# Side-chain requirements for a minibinder against a bacterial CHRD domain

The target was a bacterial CHRD domain-containing protein, and the sequence studied may represent a single domain of it.

Target sequence: MVSAHEVRNFVAVLSGGEEVPAVDTHARGLAEFQLNQDGDELAFRLIVANIEDVVASHIHCGPEGVNGPVVAFLYPGPVVSPNGSLAQGTLTASDVIPRPDSPACPGGISTFDDLIAKMRSGGAYANVHTVINPGGEIRGQVR

The binding site lay across a set of β-strands carrying target residues N9, V11, R28, L30, E32, R45 and I47. Loops bearing target R8, N50, N83 and R143 bordered it.

The starting binder had 65 residues and met this surface with two helices and their adjoining loops.

Starting sequence: VAKRKKKLSKRDIQNIIKEFMEFLKQIMKNNENDDDDDDDGITEDELQRYIKAFLEFLKEILDDQ

A model of the two together, with the target as the first chain:
């Protein structure tokens, strides 16, 4: 299986069952990402429903089932309880939080290209943190 | 323990669908290239992934009473 096309479009479907450990919640989320043609801007939208007291949302380094470090913010605050759009924006190199090599983040992340490589390989996930679940309430692997 | 009594209004659902449709329109605009066959737009598989993910999300929030 060989593709000439580089993946520039990503999605994560967020639920409590994907958290580690799993969270019993009706909250759901959908994160959508598009890398521009130049490969240096990642547009995103994050939609949530049935969630209260969101404190933050991030992209984390980590394979499915593994908790790992924050590598970018999607929503930094303030605390909100939306049904619909939580956040949208564009990530660039300045938004990447560098992380060293670790079991959750093999090879680490130093650059924007490293972040995109993690998103392409299934090594990154999106999640949403709440007051009740500060470690995360809903999570989905980027794919 | 259960503090999730927030119901989705019809307007909430309409706005969620509208935001997804706006995202699709943005993505589809990237395929308006009349040059040679350069594959810098969204593939059919990528588009299907977005649609499937959205439908999964929508089904789950509508199944919640």
């Amino acid at each position: 299986m060989v593709s000439a096309h580089e993946v520039r479009n990503f999605v994560a479907v967020l639920s409590g069952g994907e958290e580690v450990p799993a969270v019993d919640t009706h909250a759901r989320g959908l994160a959508e990402f598009q890398l521009n043609q130049d490969g240096d801007e990642l547009a995103f939208r994050l939609i949530v429903a049935n969630i209260e007291d969101v404190v933050a949302s991030h992209i984390h380094c980590g394979p499915e089932g593994v908790n790992g470090p924050v590598v970018a913010f999607l929503y930094p605050g303030p605390v909100v309880s939306p049904n619909g759009s939580l956040a949208q924006g564009t990530l660039t190199a300045s938004d990447v939080i560098p992380r060293p090599d670790s079991p959750a983040c093999p090879g680490g992340i130093s650059t924007f290209d490293d972040l995109i490589a993690k998103m392409r390989s299934g090594g990154a996930y999106a999640n949403v943190h709440t007051v009740i679940n500060p470690g995360g309430e809903i999570r989905g692997q980027v794919r | 323990v259960a503090k999730r009594k927030k119901k989705l209004s019809k307007r909430d659902i309409q706005n969620i669908i509208k935001e997804f449709m706006e995202f699709l329109k943005q993505i589809m605009k990237n395929n308006e290239n009349d040059d040679d066959d350069d594959d810098d737009g969204i593939t059919e598989d990528e588009l299907q992934r977005y649609i499937k993910a959205f439908l999964e999300f929508l089904k789950e929030i509508l199944d919640d009473q």

All structures and effects on binding were computed predictions, presumably reasonable but never measured. Each step mutated the working design, meaning the best sequence so far, and was compared with it. Residues below belong to the binder unless assigned to the target.

## The two helices and the edges of the site

Step 1 combined F20R, E46L and A53M, and predicted binding moved downward. Originally, F20 lay against target E32, A53 against target V11, and E46 hydrogen-bonded to target H5, N9 and the R8 backbone. The variant could not be placed reliably, and the loss could not be assigned to any one mutation.

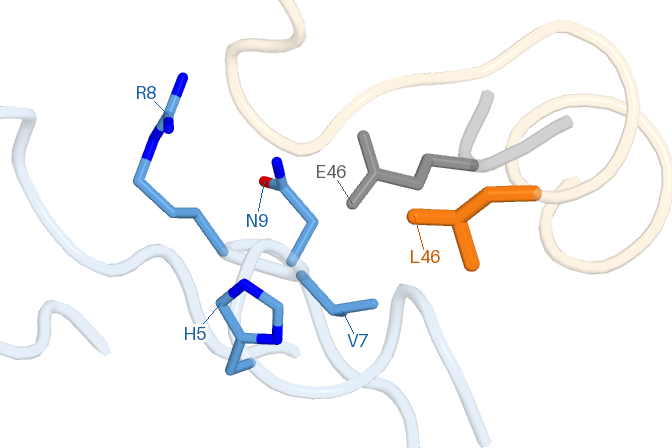
E46L beside target H5, R8 and N9, with the old side chain in gray, the new one in orange and target residues in blue. The close-ups each come from a single predicted structure, whose polar contacts are dashed; some don't hold up in repeat predictions, and the text doesn't count them.

In step 2, the sequence containing I61Q was predicted to bind more loosely. I61, in helix 2, had rested against target R28 and A49. No dependable pose emerged for the variant, but a polar amide plausibly suited this contact less than a hydrocarbon side chain did.

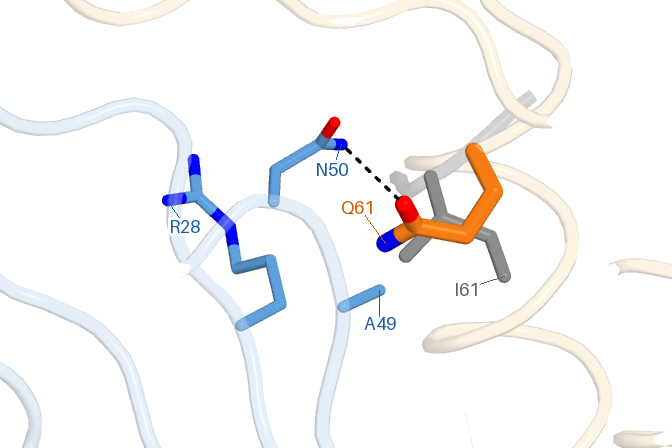
I61Q near target R28, A49 and N50.

When E46L was introduced alone in step 3, modelled binding was essentially unchanged. Leucine at this helix 2 position still touched target N9 but lacked the glutamate's hydrogen bonds. Those bonds therefore seemed dispensable, which pointed to F20R, A53M or the combination as the difficulty in step 1.

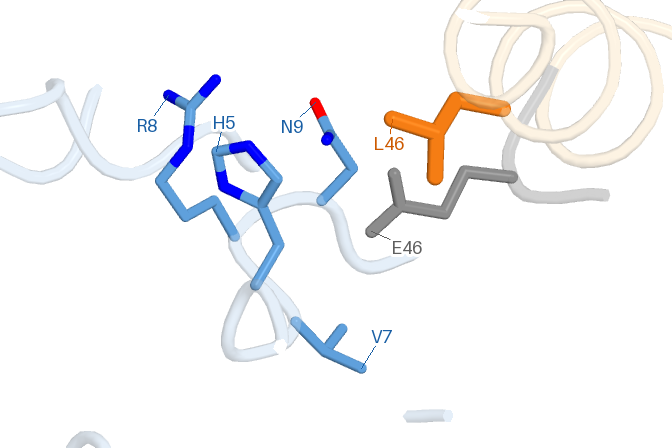
E46L with target H5, V7, R8 and N9.

After K6G, I27V and I61M in step 4, computed binding moved neither up nor down. In the N-terminal loop, glycine gave up the lysine's contacts with target N83 and the S81 backbone. Position 27 in helix 1 only grazed the target with either residue. M61 kept contact with target A49, though not R28, consistent with a preference for a nonpolar side chain there.

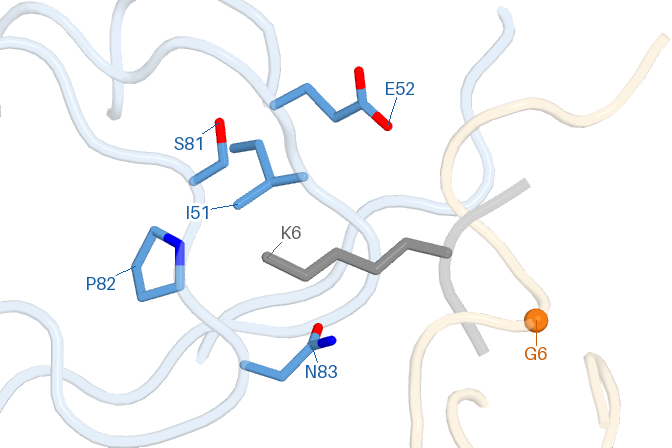
K6G beside target S81, P82 and N83.

The sequence containing N30T, in step 5, bound with unchanged predicted tightness. Threonine lost the hydrogen bond from this helix 1 position to target Q34, while E56 gained a salt bridge to target R143. The lost bond was presumably minor or compensated.

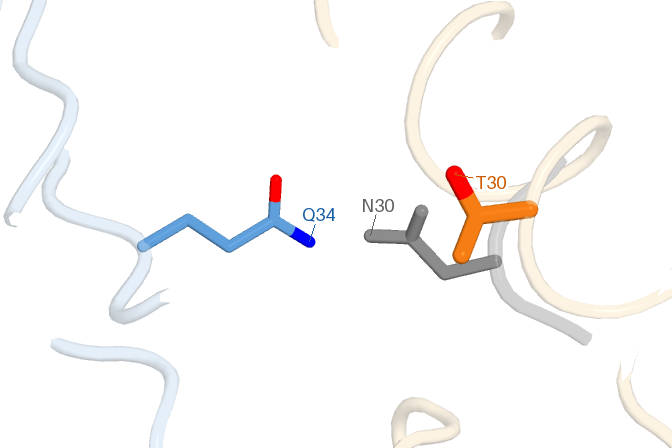
N30T and target Q34.

When D12N was introduced in step 6, predicted binding stayed about the same. Both side chains lay against target N83 from helix 1, suggesting that this contact did not need a negative charge. The starting sequence remained the working design.

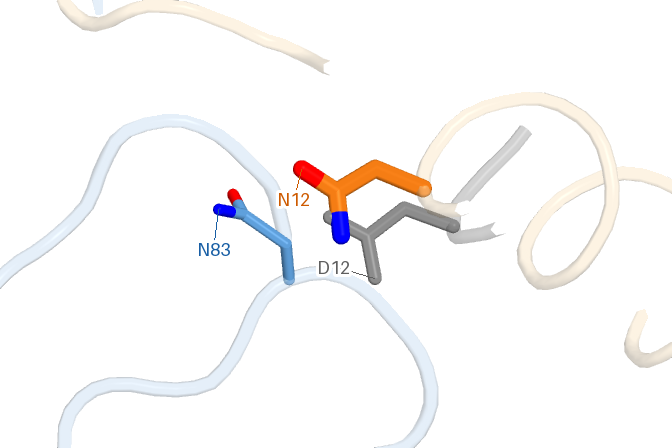
D12N and target N83.

## Helix 2 along the strands

Step 7 combined E19D, F57Y and I61Q, and modelled binding moved sharply downward. E19 had touched target S85, while F57 had covered target R28, G29, L30 and I47. The variant had no reliable pose to interpret. I61Q had already been unfavorable alone, so the larger loss suggested an added cost from one or both of the other mutations.

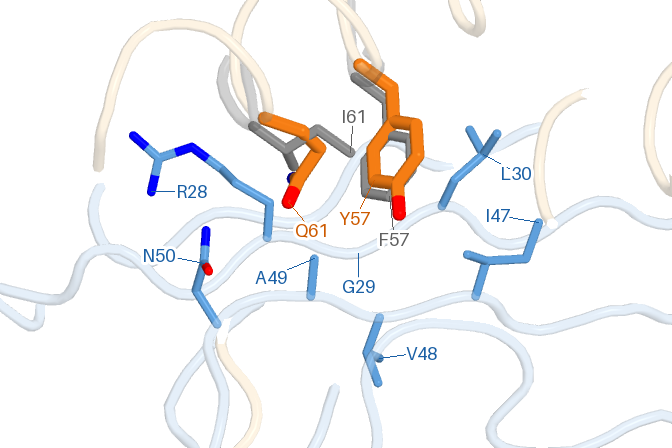
F57Y and I61Q laid onto the earlier design's pose, with target R28, L30, I47 and A49.

In step 8, the sequence containing R49F was predicted to bind far more tightly, and it became the working design. Arginine had hydrogen-bonded to the backbone of target N9 and R143. Phenylalanine instead spread across target N9, F10, V11 and R143. Its ring probably buried this partly nonpolar patch better than a flexible, charged side chain could. Elsewhere, F23 gained contacts with target F33 and F44, and E56 paired with target R143.

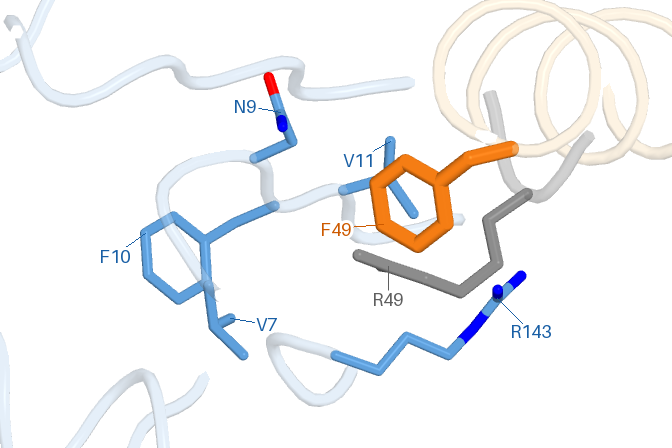
R49F among target N9, F10, V11 and R143.

When A53D was introduced into this new working design in step 9, predicted binding weakened. Aspartate kept the alanine's contact with target V11, reached target V13 and formed a salt bridge with target R143, but E56 lost its own bridge to that arginine. The mutation apparently traded one ion pair for another while placing a charge against two valines, where shedding water would be costly.

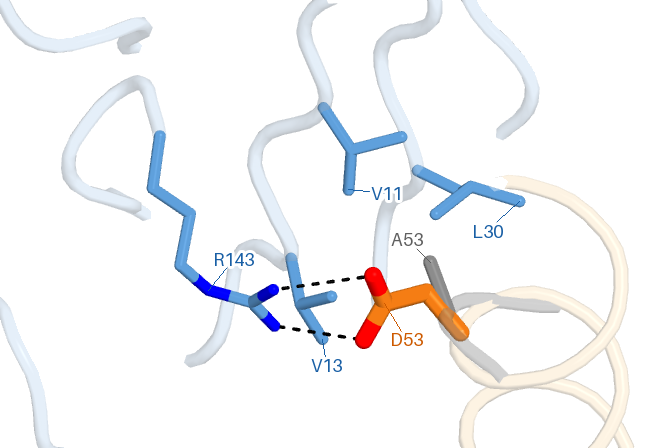
A53D near target V11, V13 and R143.

## The face of helix 1

After F20H in step 10, computed binding held level, and F20 was retained. Histidine replaced the phenylalanine's packing against target E32 with a hydrogen bond to it. The two interactions appeared to be of similar value.

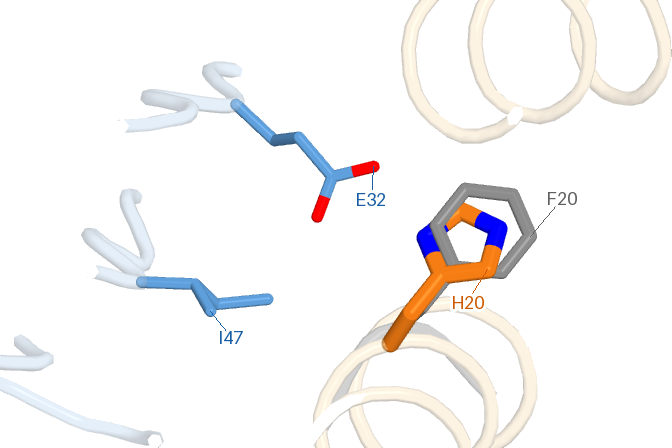
F20H with target E32 and I47.

The sequence containing E19A, in step 11, bound more tightly in the model and was carried forward. In the working design, E19 had formed a salt bridge with target R45 and touched target I47 and S85. Alanine kept both packing contacts, and its backbone hydrogen-bonded to target R45. A methyl group may have fitted beside target I47 without the cost of partly burying a carboxylate.

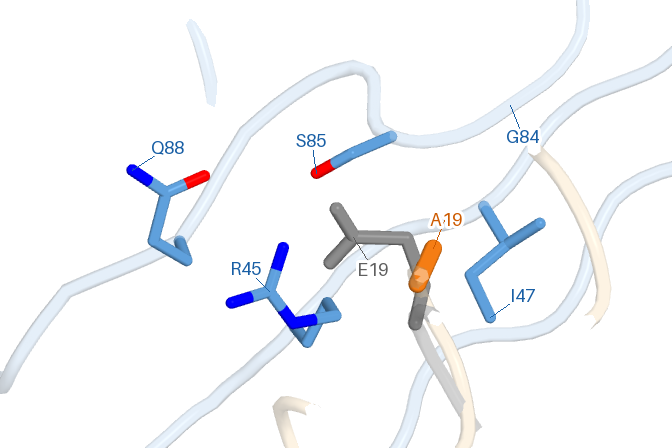
E19A beside target R45, I47 and S85.

When I16S, F23Y and E46T were introduced together in step 12, predicted binding weakened greatly. S16 scarcely reached target I47, against which isoleucine had packed. Y23 added hydrogen bonds to the backbone of target F33 and Q34, whereas T46 lost the glutamate's salt bridge to target R8 and hydrogen bond to target N9. L8 and D12 also lost their packing against target N83. Reduced nonpolar contact was a plausible cause, although the mutations were not separated.

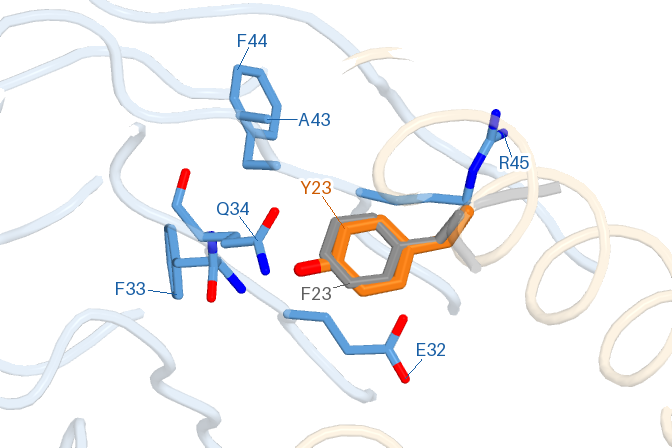
F23Y among target E32, F33, Q34, F44 and R45.

## The binder's loops and the end of helix 1

After K3S in step 13, modelled binding moved in neither direction. Neither lysine nor serine made lasting contact with the target from this loop position, and K3 stayed.

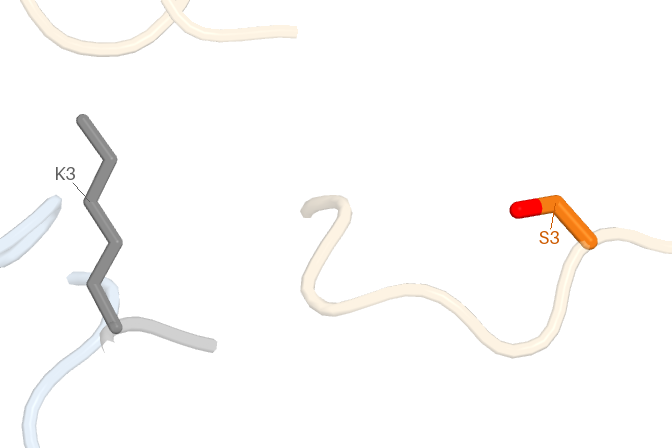
K3S, with the old binder laid onto the new pose and no target residue close enough to draw.

In step 14, the sequence containing N30M was predicted to bind far more loosely. N30 had only brushed target A43 in the working design, and the variant could not be placed with confidence, so the contacts did not explain the loss. Since threonine had been tolerated earlier, methionine's length or hydrophobicity may have mattered.

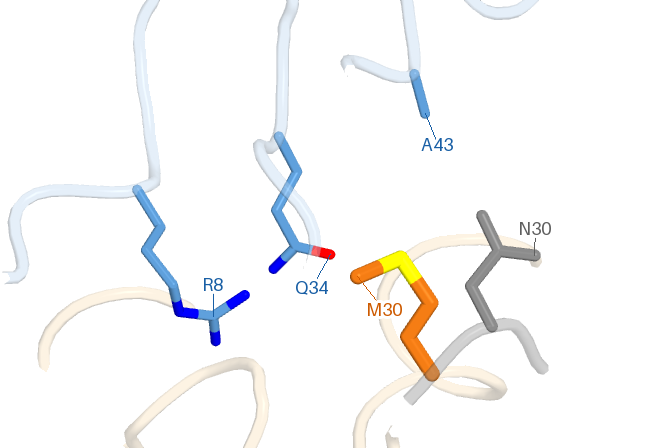
N30M laid onto the earlier design's pose, near target R8, Q34 and A43.

Introducing D38E in step 15 left computed binding essentially unchanged, and it was not kept. The mutation preserved the charge in the acidic loop between the helices, and neither side chain steadily engaged the target.

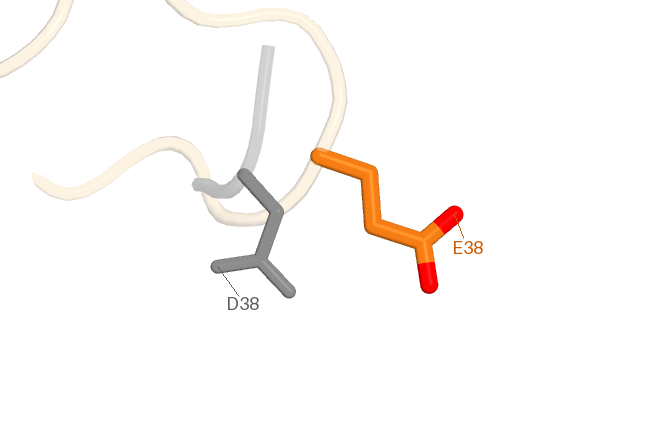
D38E, with no target residue near enough to draw.

## The aromatic face of helix 2 and the patch around target A49

Step 16 combined V1Q, E46S and Y50F. Predicted binding moved upward, and all three entered the working design. Position 1 had no stable target contact before or after. S46 kept a hydrogen bond to target N9 but gave up the salt bridge to target R8. F50 lost the tyrosine's hydrogen bonds to target N9 and the F33 backbone, yet packed against target N9, V11, E32 and now F33. Removing a buried hydroxyl may have helped, but no variant isolated that change.

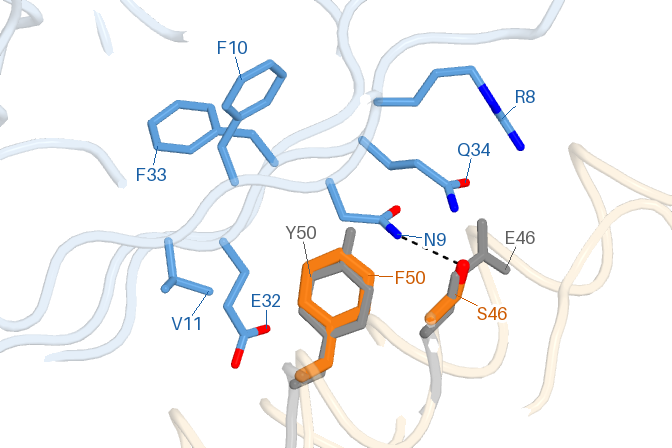
Y50F and E46S with target R8, N9, V11, E32 and F33.

In step 17, the sequence containing F57Y bound far more loosely in the model. Tyrosine retained the ring's contacts with target R28, G29, L30 and I47 and added hydrogen bonds to the backbone of target R28 and A49. E60, meanwhile, stopped packing against target R28. The new bonds presumably failed to repay the cost of desolvating a hydroxyl and accommodating it in this snug patch.

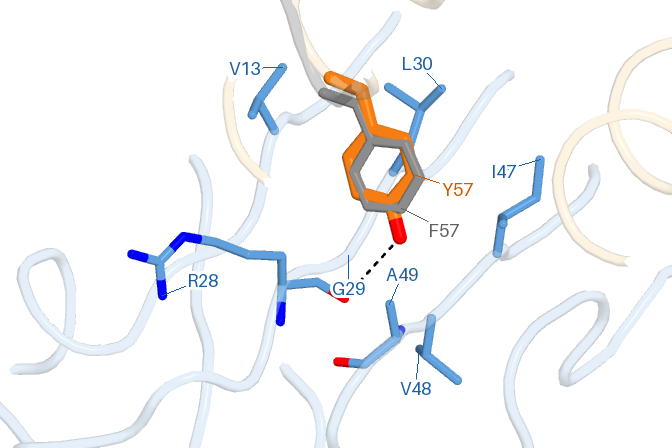
F57Y among target R28, G29, L30, I47 and A49.

When L8N was introduced in step 18, predicted binding was greatly weakened. Leucine had lain against target A49, N50 and N83, whereas asparagine made no persistent contact. The salt bridge between E22 and target R45 also disappeared. Although it sat in a loop, L8 appeared to act as a hydrophobic anchor.

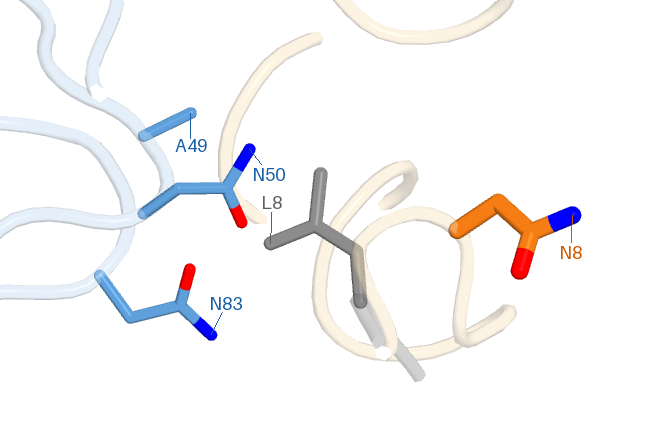
L8N beside target A49, N50 and N83.

## The interface as a whole

The best design was that of step 16, carrying V1Q, E19A, E46S, R49F and Y50F. It was predicted to bind far better than the starting sequence, with a confidently modelled interface.

Final sequence: QAKRKKKLSKRDIQNIIKAFMEFLKQIMKNNENDDDDDDDGITEDSLQFFIKAFLEFLKEILDDQ

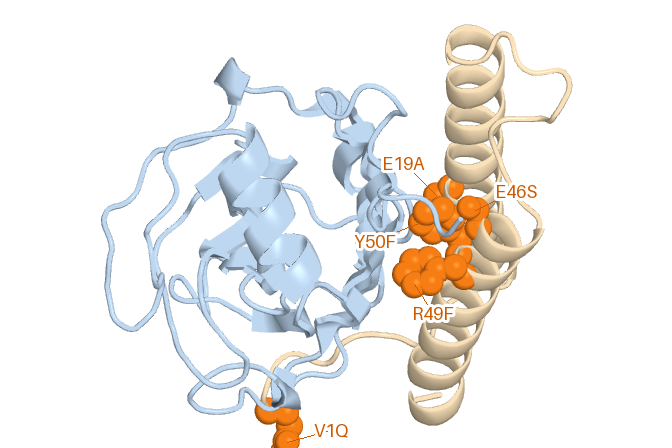
The final complex, with the target in pale blue, the binder in pale orange and side chains that differ from the start as orange spheres.

The predictions favored a binder that covered the target's strands with nonpolar side chains. The clearest cases were F49, over target N9, F10 and V11, and F57, over target R28, G29, L30 and I47. F23 and F50 extended this aromatic surface across target E32 and F33, although neither position was varied alone. Around target A49, the model preferred leucine at position 8 and a nonpolar residue at 61. Alanine was favored over the acidic residues tried at 19 and 53, beside target I47 and V11 respectively. Positions 3, 12, 20, 38 and 46 tolerated the single mutations tried.

The changes to avoid, according to these predictions, were polar amides at 8 and 61, a hydroxyl on the ring at 57, a carboxylate at 53 and methionine at 30. On this surface, the model generally favored well-fitted nonpolar contact over an additional hydrogen bond or salt bridge.